# Editing a two-helix minibinder against a methyl-accepting transducer domain

The target is a methyl-accepting transducer domain-containing protein from Actinomycetes, possibly just one domain of it. The binder has 67 residues. All structures and outcomes here are computed predictions, and none is an experimental measurement.

Target sequence: MGASIREISENANSAAQVASGAVGVAQATNDTVAKLGTSSEEIGNVVKVITSIAEQTNLLALNATIEAARAGESGKGFAVVATEVKDLAQETAKATRTSPAGWRRSRRTPPAR

Starting binder: SIKEIRKLLKELIHANKELNKAFKELKAIVSSGSSDEDIEKAEKEVLKKKRKYSKKLIKLIKALDSL

Folding the sequences together gives this model.
């Protein structure tokens, strides 16, 4: 099932400052990856970067569904593609919330696998 | 390992950039009133990049879960 929830929670706090600093410089994500020094603290940073990517992609996809509606018949395929990209962005965000942040126990039992 | 996670994160970021680029190109092609053939080609390119992004995401999430 992966790393313990306690360990990930502590790392999210420590790494959040590094990940948040990288949001404004997402283009320099190479630097952020190189600064990941200890494995535990860096996992939370990775999760924050993934979440940031998902949000950016979701906004692009939402804008595209609006543009597809304006294109009428020519935009039908574009609308399908935009919806698929939006769904992927939402799945990305869900994966980061479910995996590291505690999909066990304390709030409710998640679907087991 | 953390080394594998660093590598996979870099790959995901690259795949995201390519997806966003293909998506912006599709928007431009649709807005310019291009032929249906050009639009379909651009749509296929976005879906190709989407699949690549999805594969990298899955690998990264699996690596994170295995720590």
């Amino acid at each position: 099932m992966g790393a313990s929830i306690r360990e990930i929670s502590e790392n999210a706090n420590s790494a959040a400052q590094v990940a948040s600093g990288a949001v404004g410089v997402a283009q320099a994500t190479n630097d952020t990856v190189a600064k990941l020094g200890t494995s535990s603290e860096e996992i939370g940073n990775v999760v924050k970067v993934i979440t940031s990517i998902a949000e950016q992609t979701n906004l692009l996809a939402l804008n595209a569904t609006i543009e597809a509606a304006r294109a009428g018949e020519s935009g039908k395929g574009f609308a399908v593609v935009a919806t698929e990209v939006k769904d992927l962005a939402q799945e990305t965000a869900k994966a980061t919330r479910t995996s590291p942040a505690g999909w066990r126990r304390s709030r409710r039992t998640p679907p087991a696998r | 390992s953390i080394k594998e996670i660093r590598k996979l994160l870099k790959e995901l970021i690259h795949a995201n950039k390519e997806l966003n680029k293909a998506f912006k190109e599709l928007k431009a092609i649709v807005s310019s009133g291009s032929s249906d053939e050009d639009i379909e080609k651009a749509e296929k390119e976005v879906l190709k990049k989407k699949r690549k992004y999805s594969k990298k995401l899955i690998k990264l999430i699996k690596a994170l879960d295995s720590l």

The binder lays two helices along a largely helical target surface. On its first helix, I5 and L9 meet target V46, N16 hydrogen-bonds to target T57, and F23 sits in a hydrophobic patch around target L60 and F78. On its second, K50 forms a salt bridge with target E84 and Y53 hydrogen-bonds to target T92.

Edits always name binder residues. Each design is made from, and compared with, the best one so far, called the parent.

## Design 1: N16D

Binder N16 touches target I53 and hydrogen-bonds to T57. With aspartate there, predicted binding is essentially unchanged, and the parent stays. D16 keeps both interactions, probably because it matches asparagine in shape and can still accept a hydrogen bond.

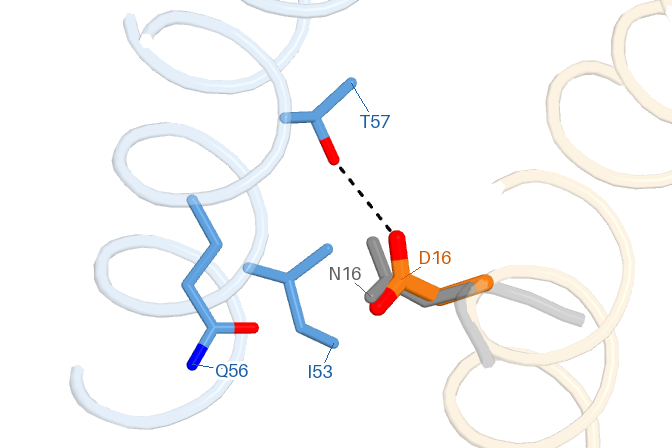
N16D beside target I53, Q56 and T57, with the old side chain gray, the new one orange and target residues blue. Here and below, any dashes link polar atoms that lie close in one sampled model; the text follows the consensus of the predictions, so the two can differ.

## Design 2: I5V

Binder I5 rests against target V46. Trimming it to valine is predicted to stabilize the complex, making this the new parent. V5 keeps that contact, while binder K10 now reaches target N30 and binder N16 adds a hydrogen bond to target Q56. The smaller side chain may let the helix settle closer.

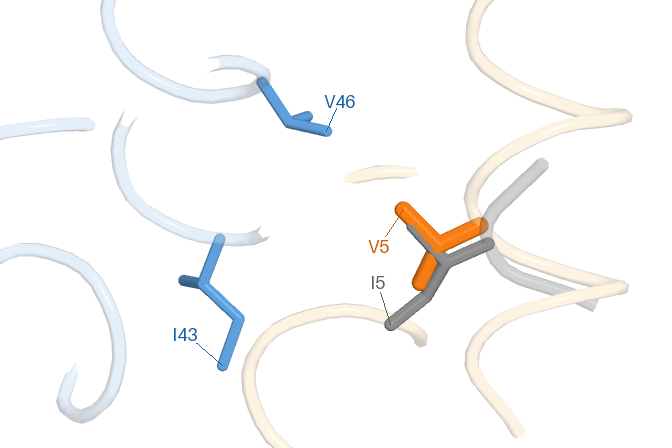
I5V with target I43 and V46.

## Design 3: H14Q

Binder H14 has no lasting contact with the target. Glutamine makes no real difference to predicted binding and is not kept. Q14 also stays clear of the target. Binder N16 loses its bond to target Q56, which suggests that bond is dispensable.

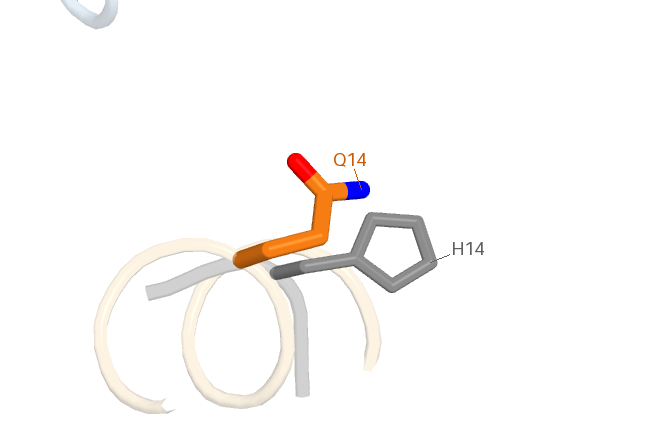
H14Q, with no target residue near enough to draw.

## Design 4: L9F, Y53L, I61D

Binder L9 touches target V46 and V49, binder Y53 meets target I53 and L88 and bonds to T92, and binder I61 touches target A95. The trio is predicted to bind far worse and is dropped. No reliable binding arrangement emerges. Crowding at position 9, a missing hydroxyl at 53 and a charge in place of a hydrophobic contact at 61 are all possible causes.

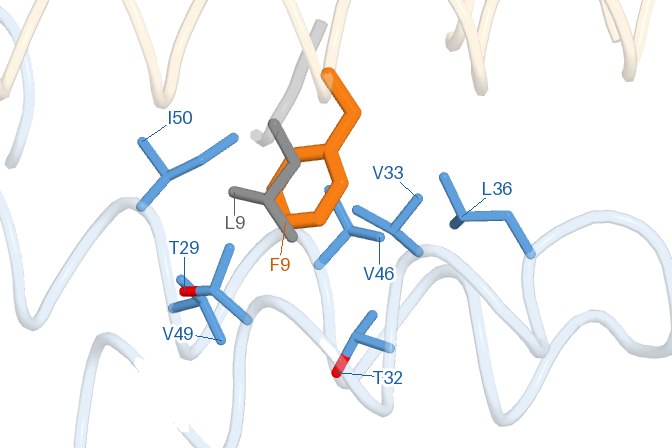
L9F among target residues including V33, V46, V49 and I50.

## Design 5: N16T, I39M

In the parent, binder N16 touches target I53 and bonds to Q56 and T57, while binder I39 only grazes target S74. These edits are predicted to destabilize the complex greatly, so the parent stands. T16 still touches target I53 but loses both hydrogen bonds, and M39 remains peripheral. Threonine's shorter reach is the likelier culprit, though it is not tested alone.

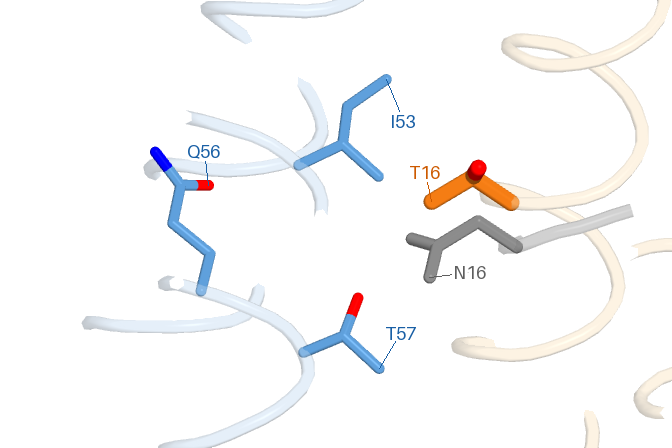
N16T facing target I53, Q56 and T57.

## Design 6: I2M

Binder I2 lies against target T38. The methionine version is predicted to bind better and becomes the parent. M2 keeps T38 and also reaches target E42, although binder K10 loses its contact with target N30. A longer, flexible side chain seems to fit this loop-to-helix junction better than a branched one.

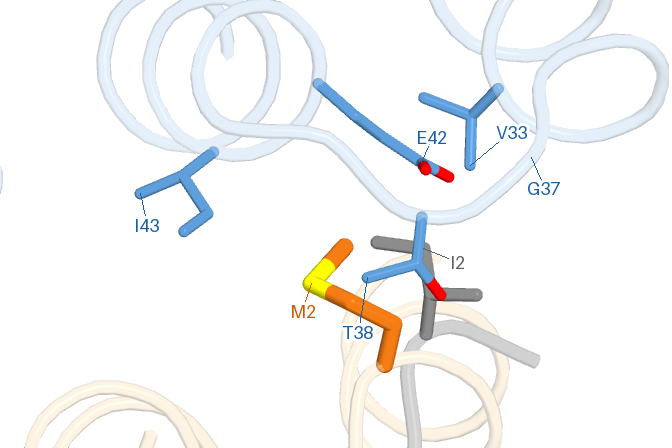
I2M near target G37, T38, E42 and I43.

## Design 7: R6V, N20Y

Binder R6 forms a salt bridge with target E42, and binder N20 touches target L60. Predicted binding is far worse with this pair, which is discarded. V6 trades the salt bridge for contact with target V33, and Y20 stays on target L60. Farther away, binder Y53 loses its bond to target T92, hinting at a shifted binder, but either edit could be responsible.

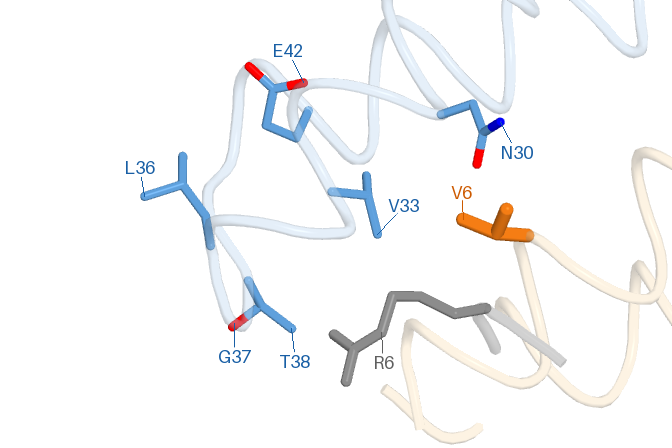
R6V with target V33, L36 and E42.

## Design 8: R6K, L9A, L67F

Binder R6 pairs with target E42, binder L9 touches target V46 and V49, and binder L67 meets target I43. Together the edits are predicted to destabilize the complex and are not kept. K6 preserves the salt bridge and bonds to the backbone of target V33, and F67 still meets I43. A9, however, hardly reaches V46, so lost hydrophobic packing is a plausible cause. Binder D65 also loses its bond to target S99.

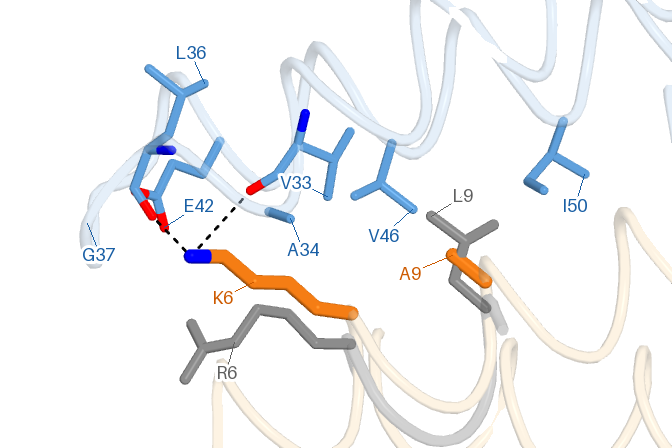
R6K and L9A near target V33, E42, V46 and I50.

## Design 9: R6H

This time binder R6, the partner of target E42, changes alone. The prediction is about level with the parent, which stays. H6 makes no lasting target contact, so the salt bridge appears expendable. Its loss alone therefore probably does not explain design 7.

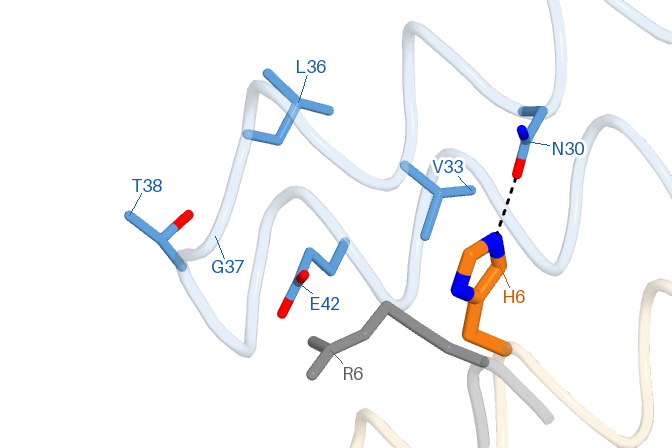
R6H alongside target V33, L36 and E42.

## Design 10: I61V

Binder I61 leans on target A95. Valine leaves predicted binding much as it was and is not adopted. V61 only brushes A95, and binder D65 loses its bond to target S99. Neither interaction seems to matter much here.

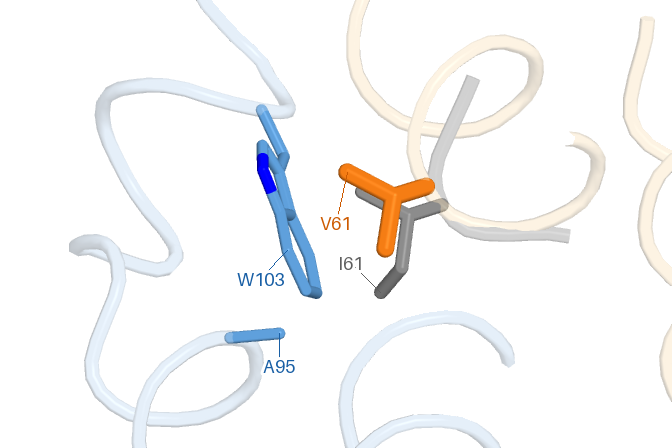
I61V with target A95 and W103.

## Design 11: K10R

Binder K10 just skims target N30 and A34. No clear change in binding is predicted for arginine, and the parent remains. R10 makes firmer contact with N30, but a flexible side chain at the interface edge probably contributes little.

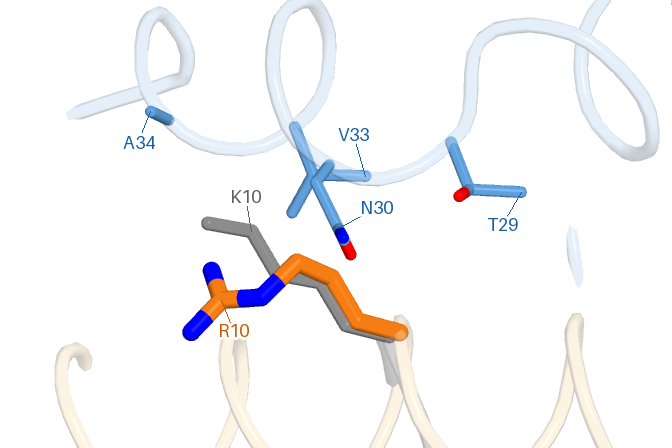
K10R near target T29, N30, V33 and A34.

## Design 12: I61H, L64A

Binder I61 touches target A95, and binder L64 contacts target V46 and W103. This design is predicted to bind far worse and is set aside. H61 leaves A95 and merely grazes target P100, while A64 keeps W103 but loses V46. Removing hydrophobic bulk at both positions may loosen this end of the second helix.

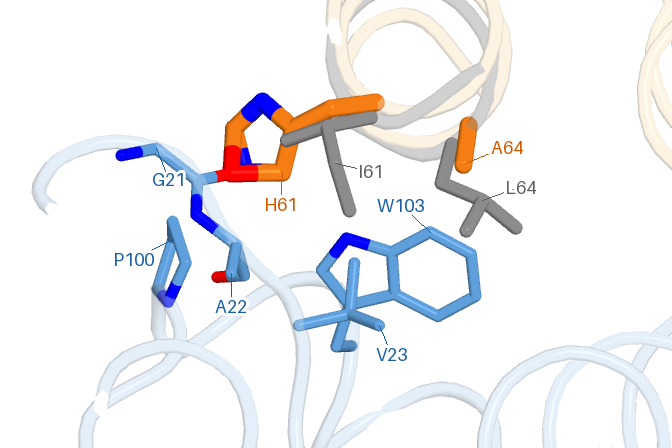
I61H and L64A, with the old binder laid onto the new pose, near target G21, A22, V23, P100 and W103.

## Design 13: M2I, K27L, I61A

Binder M2 touches target T38 and E42, binder K27 lies against target E67 and F78, and binder I61 meets target A95. A large destabilization is predicted, and the edits are dropped. The binder has no dependable placement, so contacts cannot explain the result. M2I undoes the gain of design 6, but the share of each edit is unknown.

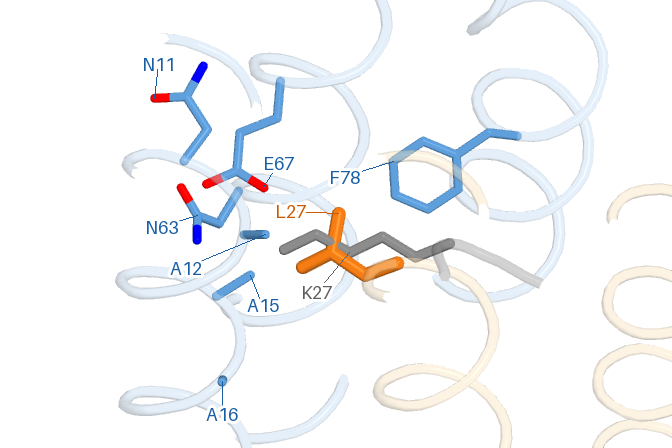
K27L with target residues including N63, E67 and F78.

## Design 14: F23V, I61A

Binder F23 spans target L60, A61, A64, F78, A82 and V85, while binder I61 touches target A95. The complex is predicted to be far less stable, so the parent holds. V23 retains only target L60, binder A61 meets target W103 instead of A95, and binder Y53 loses its bond to target T92. Valine may be too short for the patch, though I61A also appears in design 13 and could contribute to both results.

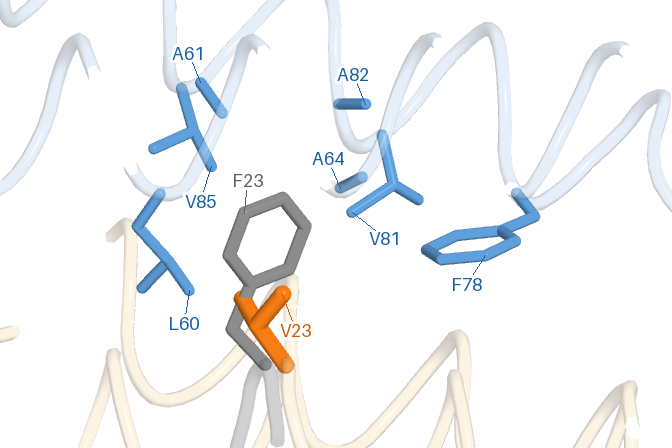
F23V over target L60, A61, A64, F78 and V85.

## Design 15: N20H, S54K

Binder N20 touches target L60, and binder S54 is scarcely in reach of target L88. The pair is predicted to stabilize the complex and forms the new parent. H20 keeps L60, adds target Q56 and hydrogen-bonds to T57. K54 lies along L88 and forms a salt bridge with target E91. Each edit combines packing with a polar interaction, so either or both could account for the gain.

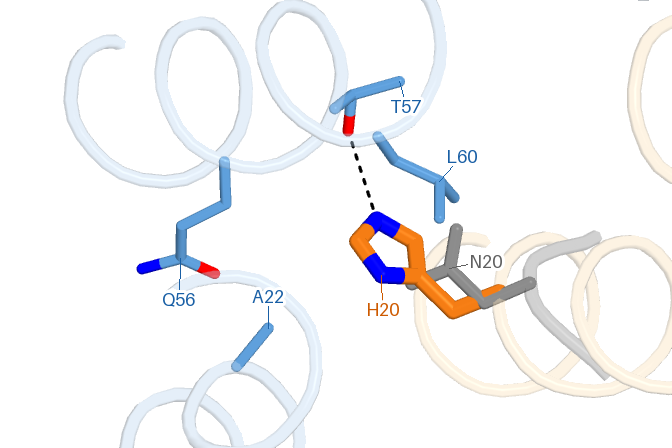
N20H beside target Q56, T57 and L60.

## Design 16: K24S

Binder K24 makes no persistent target contact in this parent. Serine is predicted to bind about equally well and is not carried forward. S24 makes no lasting contact either, which likely explains the indifference.

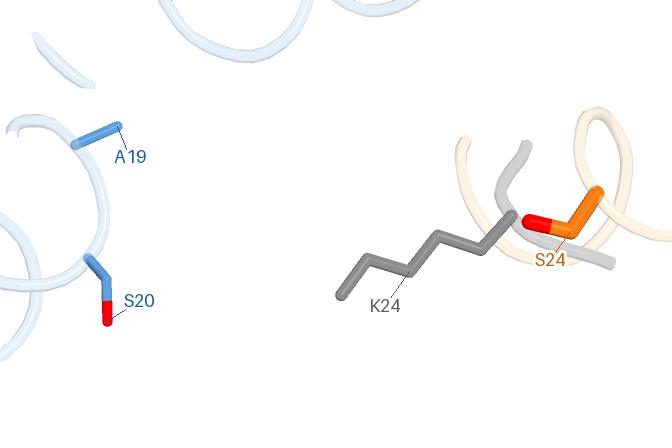
K24S near target A19 and S20.

## Design 17: L12F, F23L, K27E

Binder L12 touches target I53, binder F23 covers the patch from target L60 to V85, and binder K27 meets target E67 and F78. Predicted binding is better, and this design takes over as parent.

F12 now spans target I50 and I53, and binder K24 reaches target L60. Yet L23 keeps only L60 and A64, and E27 retains its contacts while placing a negative charge near target E67. The added aromatic packing may outweigh these apparent costs, but no edit is isolated. Evidently position 23 need not be aromatic in this combination.

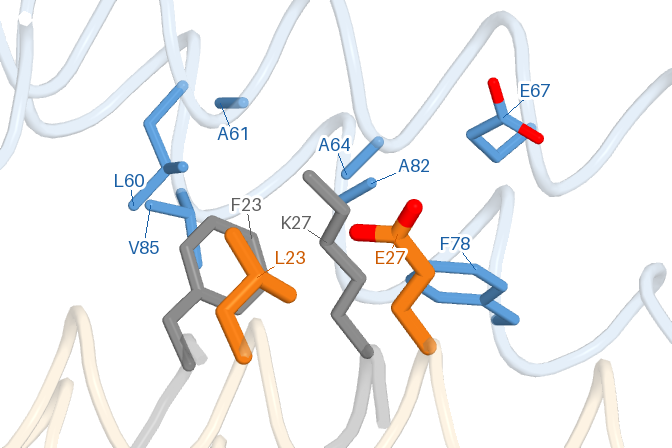
F23L and K27E with target L60, A64, E67 and F78.

## Design 18: M2T, L26I, L57Y

Binder M2 touches target T38 and E42, binder L26 rests on target F78, and binder L57 meets target T92. Predicted stability hardly moves, so the parent stays. Y57 adds contacts with target I50 and A95 and hydrogen bonds to T96 and the T92 backbone. I26 keeps F78, but T2 loses T38, and binder L23 slips off target A64. The gains and losses may cancel.

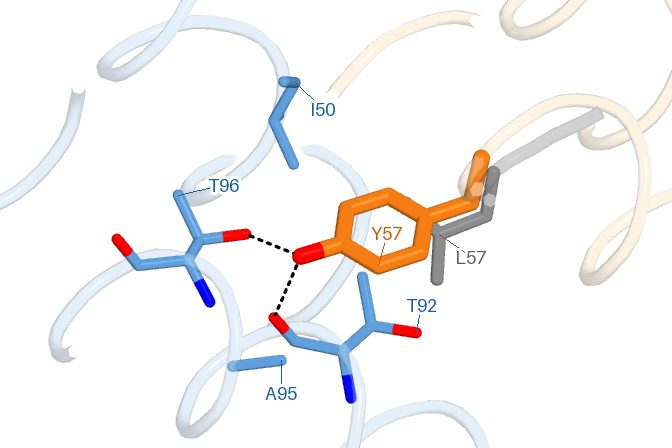
L57Y among target I50, T92, A95 and T96.

## Design 19: R6Y, K10D

Here binder R6 touches target V33, bonds to the L36 backbone and pairs with E42, while binder K10 has no stable contact. The design is predicted to bind much like its parent and is not kept. Y6 exchanges those interactions for contact with target V46, and D10 stays unengaged. As in design 9, arginine seems optional.

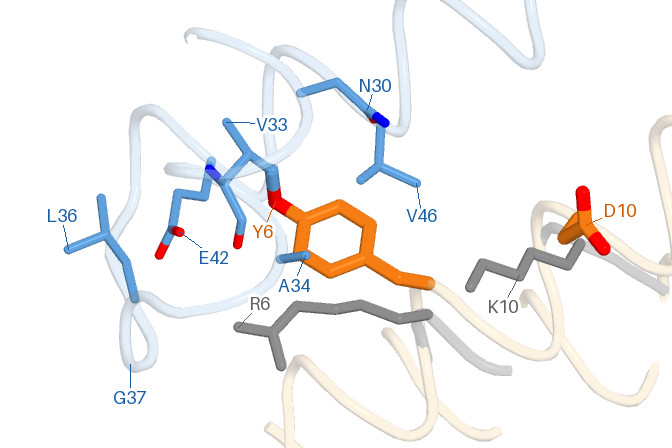
R6Y and K10D near target N30, V33, E42 and V46.

## The best design

Design 17 is the best overall, carrying I2M, I5V, L12F, N20H, F23L, K27E and S54K. It is predicted to bind far better than the starting binder, with a confidently modelled interface.

Final binder: SMKEVRKLLKEFIHANKELHKALKELEAIVSSGSSDEDIEKAEKEVLKKKRKYKKKLIKLIKALDSL

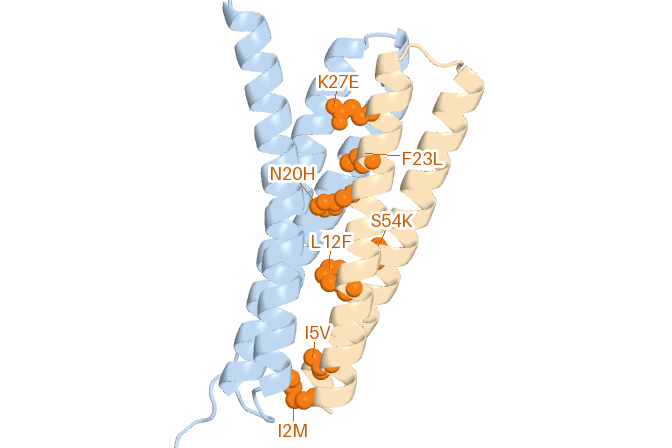
The final complex, with the target pale blue, the binder pale orange and side chains that differ from the start as orange spheres.

## What this target wants

The predictions favor a long hydrophobic face across both binder helices. At one end, binder V5, L9 and L64 gather around target V46, with flexible M2 at target T38 and E42. In the middle, binder F12 covers target I50 and I53. At the other end, binder L23 meets target L60 and A64, and binder L26 and V30 meet target F78. Methionine at 2 and valine at 5 have the clearest support, since each improves predicted binding alone.

Polar interactions accompany that face. The favored designs have asparagine or aspartate at binder position 16, and later histidine at 20, bonding to target T57. They keep binder Y53 bonded to target T92 and place lysines at 50 and 54 along target L88, near acidic E84 and E91. Binder positions 6, 10, 14 and 24 tolerate the single edits tried.

The predictions discourage shrinking binder positions 9 or 64 to alanine or 23 to valine, placing threonine at 16, and putting aspartate, histidine or alanine at 61. Each of these comes with other edits, so the warnings apply most firmly to those combinations.